Side-chain preferences of a nanobody designed against an Actinomycetes DUF4440 protein

The starting design is a nanobody (VHH) that sits with all three CDR loops against its target, a DUF4440 domain-containing protein from Actinomycetes. Every structure and binding outcome here is a prediction, with no measured affinity behind it.

Target sequence: MADSDELLALEHDGWQALCRGTGAAHYGRLMTDDGLMVLAHGLVLDRAAVVASLDQAPPWDTYQIHDERLVEGVPGATALVYTARATRAGERPFVALMSSLYVRRDGELRLALYQQTPIPGDTDQGAGTHTRRCSFLPAR

Starting nanobody: EVQLVESGGGLVQPGRSLTLSCAASGFTHNPDLMGWYRQAPGKQRELVAAIDPFVIYYADSVKGRFTISRDNAKNSIYLQMNSLRPEDTALYYCAALQYSSIRYYWGQGTQVTVSS

The two are predicted to dock like this:
Amino acid sequence: MADSDELLALEHDGWQALCRGTGAAHYGRLMTDDGLMVLAHGLVLDRAAVVASLDQAPPWDTYQIHDERLVEGVPGATALVYTARATRAGERPFVALMSSLYVRRDGELRLALYQQTPIPGDTDQGAGTHTRRCSFLPAR
Amino acid sequence: EVQLVESGGGLVQPGRSLTLSCAASGFTHNPDLMGWYRQAPGKQRELVAAIDPFVIYYADSVKGRFTISRDNAKNSIYLQMNSLRPEDTALYYCAALQYSSIRYYWGQGTQVTVSS
């Protein structure tokens, strides 16, 4: 049975991979064979399409996760819902409600569904309770 | 007033290349997503390539041949189309989306014709 800390760690691992530019490899391993990402503007991407699409995207500089909530399903299926804020130099922040549905396959947690709901009218009000910077840059 | 102005279409032989350009103006801030759609005669409009903060997407039929790029300073996108085929013949539309309005904006289109 997955708990909130376990799923949150998996989401942090994913965002760290997106910061490192290794998101394609990360989600290619994490997603189930039939897994889907449902992205803003109506794109629905299967695992192969996710790998190809993330391989083309530039890395994030920072990200924050906050307001996480666990949604428990039947045994072996649990979702984490949270707000993500991600930034990249020269761009407006990306802010979305995220839903990540995890299932157990052969004893391992795998990502079956990853959905973005963009937050309209971003006010730039940072309120991170689980702020985690991309840590591969030196602190100054 | 929001405008999307495409350019760069034309008649080319198979195997040749074209670059499409789309300049966006009149937005209060840069659109969240910009992309290229195309419509061949008798077909539905289809998404060819799109770029937003999270992903760069290509339709399967154009992967490896087409490249989308974005210049945020000029609020413009480009579509480099290499190894063109007759089935790429279509009217190509620039599209933009601002998540806050949940509204797509469209250009008038630029014709690409690939024939021998």

Numbering is sequential along each chain rather than by an antibody scheme. In CDR2, F54 occupies a largely hydrophobic pocket lined by target W15, L18, L39, L54, F94, Y114 and Q116, with binder P53 and V55 through Y58 on the neighbouring surface. Target H41 is surrounded by binder L33, D52, L97 and Y104. Elsewhere, binder H29 meets target R92, while binder Y99 and S100 lie by target P118 and P120.

Each candidate carries one mutation and is compared with the working design, meaning the best so far.

1. F54->M is predicted to diminish binding. The phenylalanine in CDR2 lies among the pocket's aromatic and leucine side chains, whereas the methionine variant has no reliable bound model. A flexible chain probably fills this space less well than a rigid ring.

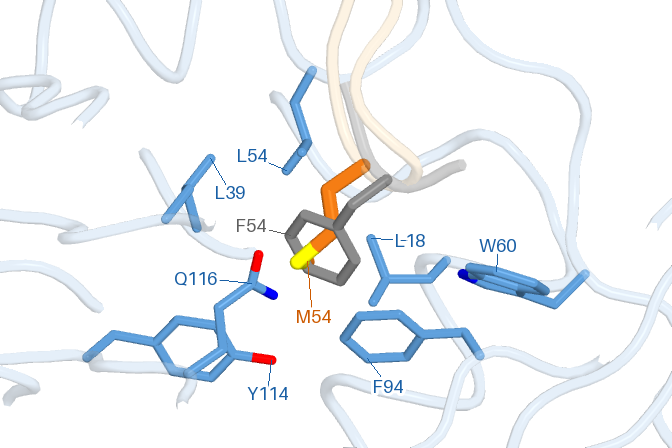
F54->M, with the old side chain in gray, the new one in orange and target residues including L18, L39 and F94 in blue. Dashes in these pictures mark polar contacts in a single prediction; a bond that most other predictions lack is treated as absent in the text.

2. Y104->F, in CDR3, underperforms in silico. Tyrosine hydrogen-bonds to the backbone of target H41, and phenylalanine lacks the hydroxyl to do so. The variant's placement is uncertain, but losing that bond is the likely cost.

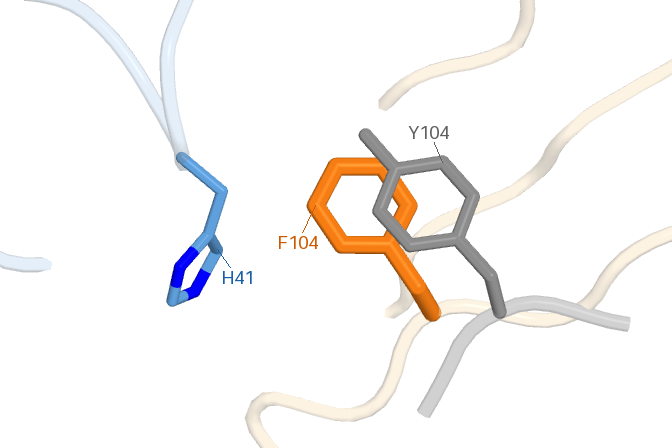
Y104->F beside target H41.

3. With F54->I, predicted binding is weaker. No dependable arrangement replaces the ring's pocket contacts. Isoleucine is hydrophobic but shorter and branched near the backbone, which suggests that shape matters here too.

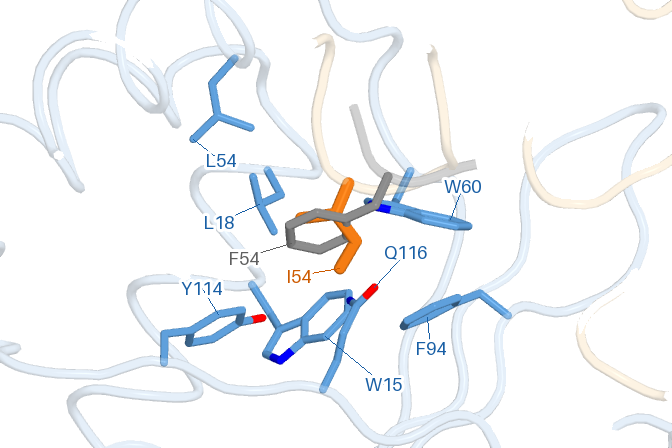
F54->I among target residues including W15, L18 and Y114.

4. L33->F is predicted to boost binding greatly, and this candidate becomes the working design. Both side chains at this CDR1 position rest against target H41, but a flat ring plausibly suits the histidine's imidazole better. Binder L47 also gains a contact with target L43.

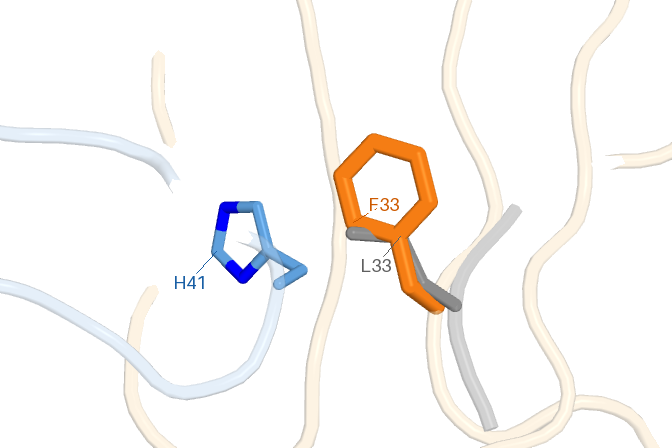
L33->F next to target H41.

5. F33->Y leaves predicted binding about the same, so F33 stays. Tyrosine meets target H41 as phenylalanine does. The ring appears to be the useful feature, with the hydroxyl making little difference.

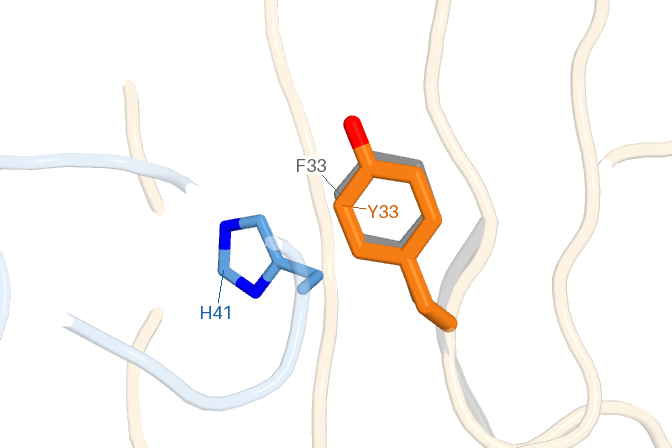
F33->Y next to target H41.

6. F33->R is predicted to impair binding severely. The ring against target H41 gives way to a long, positively charged side chain, and the complex cannot be modelled with confidence. This fits a preference for a neutral aromatic partner beside the histidine.

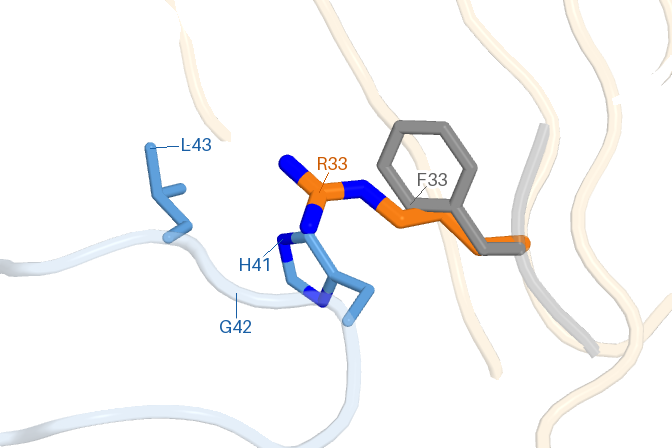
F33->R overlaid on the earlier design's pose, with target H41, G42 and L43.

7. Predicted binding is much weaker with V55->N. This CDR2 valine nestles against target L39, S53 and L54, while the asparagine variant finds no convincing position. Burying an amide among leucines probably costs hydrogen bonds to water that the patch cannot repay.

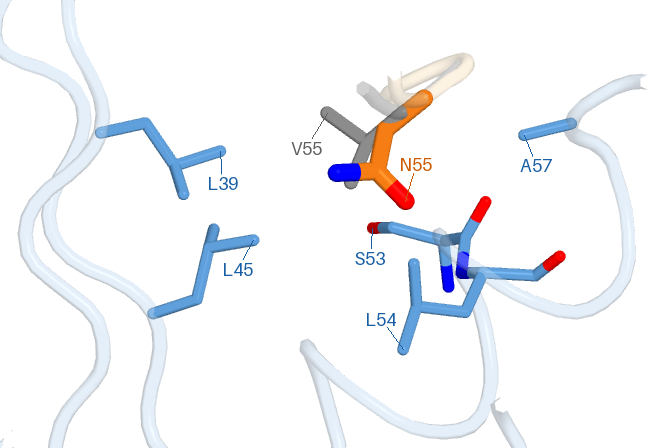
V55->N overlaid on the earlier design's pose, with target residues including L39, S53 and L54.

8. P53->Y underperforms badly in silico. The CDR2 proline touches target W60 and F94, and its backbone hydrogen-bonds to target R88. The variant gives no trustworthy complex; tyrosine may be too bulky, or the loop may need proline's rigidity.

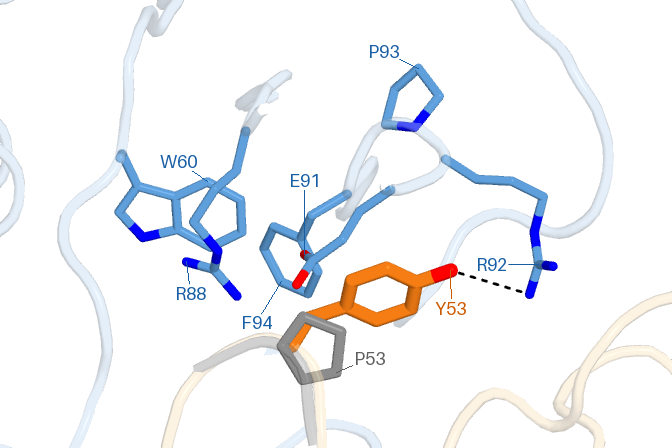
P53->Y near target residues including W60, R88 and F94.

9. P53->S is predicted to diminish binding. Serine keeps the contact with target W60 and the backbone bond to R88 but loses F94. A new backbone hydrogen bond from binder I56 to target S53 does not compensate. Both substitutions suggest that proline's compact, stiff ring suits this spot.

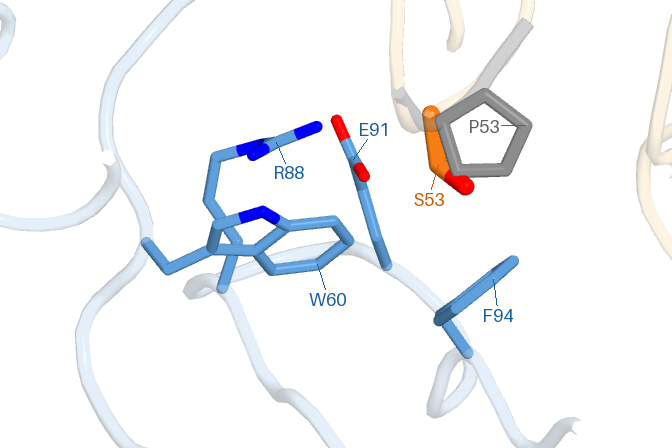
P53->S with target W60, R88, E91 and F94.

10. F54->V makes predicted binding far weaker. In the working design, the ring reaches target W15, L18, L39, L54, Y114 and Q116. Valine is probably too small to span that pocket, although no reliable model shows where it goes.

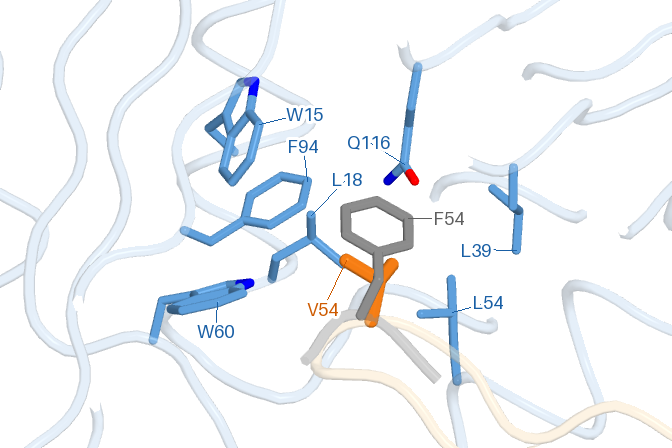
F54->V among target residues including W15, L39 and Q116.

11. D52->Q is predicted to impair binding. The CDR2 aspartate lies against target H41 and hydrogen-bonds to it, whereas glutamine only grazes target L39, A40, H41, L43 and R88. The longer, neutral side chain seems unable to reproduce the bond.

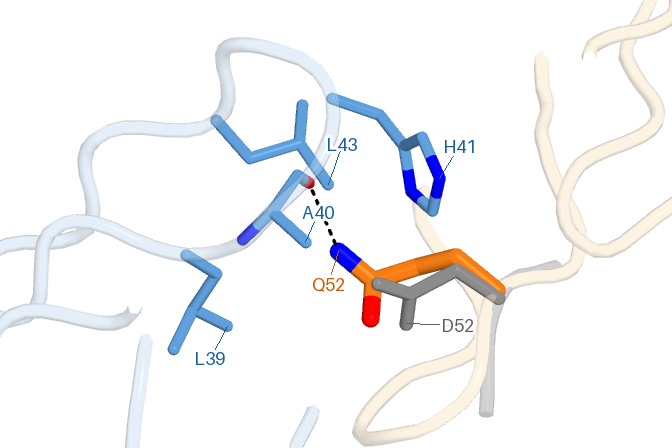
D52->Q with target L39, A40, H41 and L43.

12. Y99->I outperforms the working design in silico and is carried forward alongside F33. This CDR3 position keeps target H41 and P118 and trades A40 for P120. Elsewhere, binder D32 now meets target H41, and binder F33 and D52 reach target L43. Packing is lost between binder L47 and target L43, binder D52 and target H41, and binder P53 and target F94. A smaller side chain may let the interface settle better, but so many shifts leave the cause unclear.

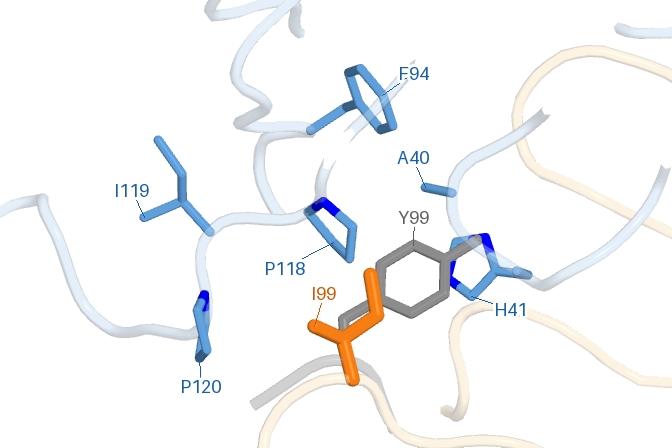
Y99->I near target residues including H41, P118 and P120.

13. F54->L is predicted to diminish binding sharply. The ring now contacts target W15, L18, W60, F94 and Q116, and the leucine variant cannot be placed with confidence. Even a sizeable aliphatic group seems a poor substitute among these aromatic neighbours.

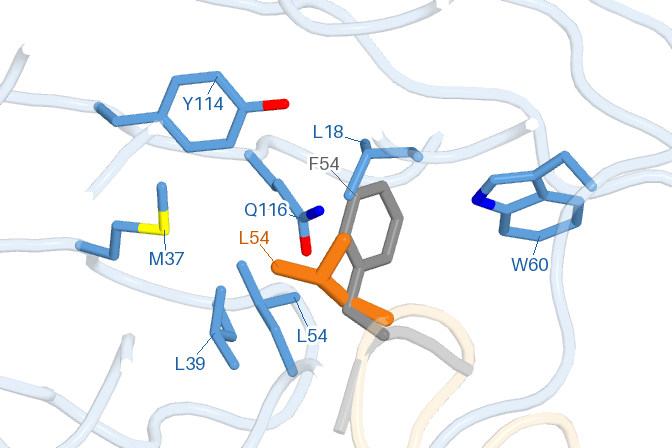
F54->L among target residues including L18, W60 and Q116.

14. F54->N underperforms by a wide margin in silico. A small polar amide replaces the ring that filled the pocket, and no credible bound structure emerges. The change probably both leaves a cavity and incurs a desolvation cost.

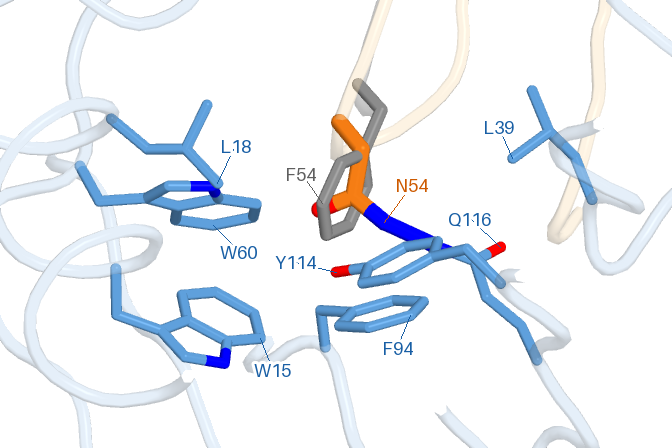
F54->N among target residues including W15, W60 and F94.

15. With H29->T, predicted binding is essentially unchanged, and the working design keeps H29. Either side chain leans on target R92, so this CDR1 contact does not appear to depend on the imidazole.

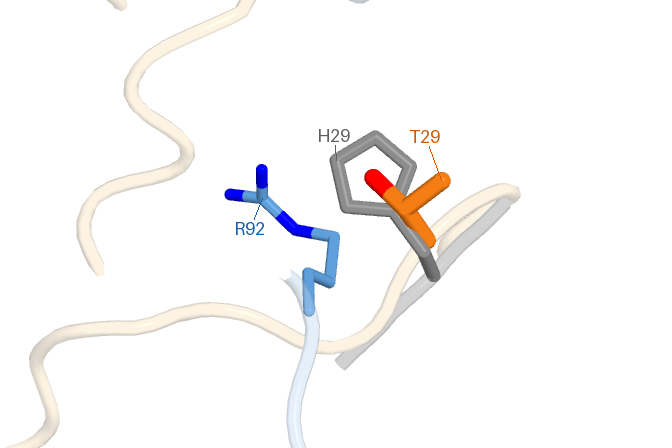
H29->T beside target R92.

16. D52->W is predicted to impair binding greatly. Aspartate hydrogen-bonds to target H41 and touches L43, while the tryptophan variant has no well-defined binding position. The large indole likely sacrifices the bond and crowds the histidine.

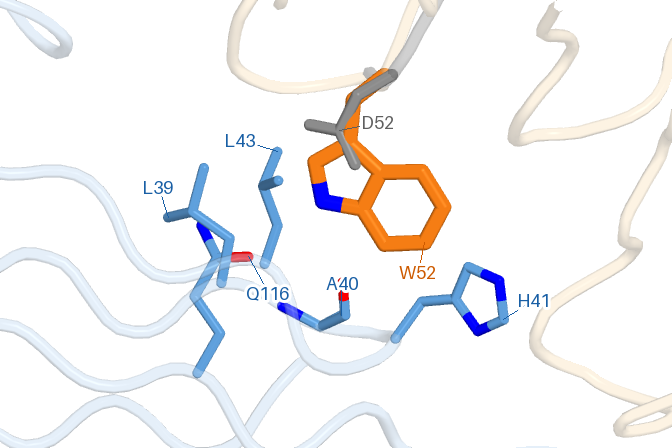
D52->W near target residues including L39, H41 and L43.

17. I99->Q is predicted to improve binding and is kept. Isoleucine rests against target H41, P118 and P120. Glutamine retains only P118 of these but hydrogen-bonds to the backbone of target V95 and I119. Its slender, amide-tipped side chain seems to satisfy backbone groups that neither tyrosine nor isoleucine bonds to.

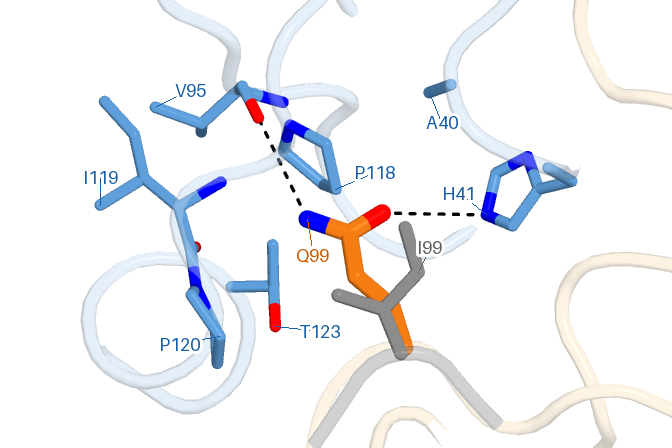
I99->Q near target residues including V95, P118 and I119.

The best design overall differs from the start by L33->F and Y99->Q. Its predicted binding is far stronger, and its interface is modelled with confidence.

Final nanobody: EVQLVESGGGLVQPGRSLTLSCAASGFTHNPDFMGWYRQAPGKQRELVAAIDPFVIYYADSVKGRFTISRDNAKNSIYLQMNSLRPEDTALYYCAALQQSSIRYYWGQGTQVTVSS

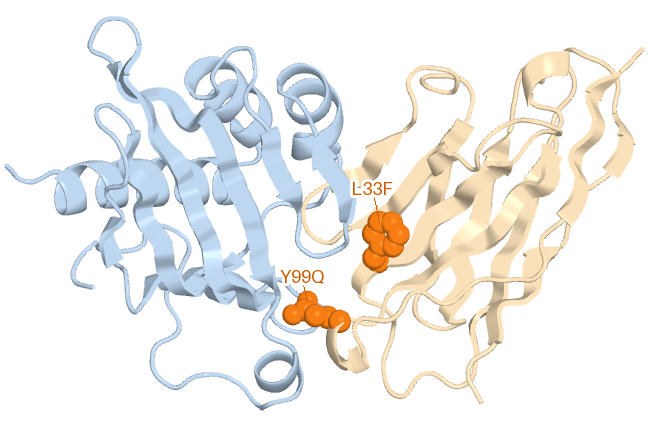
The final complex, with the target in pale blue, the binder in pale orange and the side chains from L33->F and Y99->Q as orange spheres.

The predictions favor phenylalanine at binder position 54, in the pocket formed in the final model by target W15, L18, L54, W60, F94 and Q116. Methionine, isoleucine, valine, leucine and asparagine all weaken predicted binding, and other aromatics are untested. Beside it, the preference is for a compact proline at 53 and a hydrophobic valine at 55.

Around target H41, the predictions favor a mix of packing and hydrogen bonding from the binder: phenylalanine or tyrosine at 33, a short aspartate at 52, and tyrosine with its hydroxyl at 104. At binder position 99, glutamine reaching the target backbone does best of the residues tried. Position 29 accepts histidine or threonine.

On the same computed evidence, the changes to avoid in the binder are removing the ring at 54, tyrosine or serine at 53, a polar amide at 55, longer or bulkier side chains at 52, arginine at 33 and loss of the hydroxyl at 104.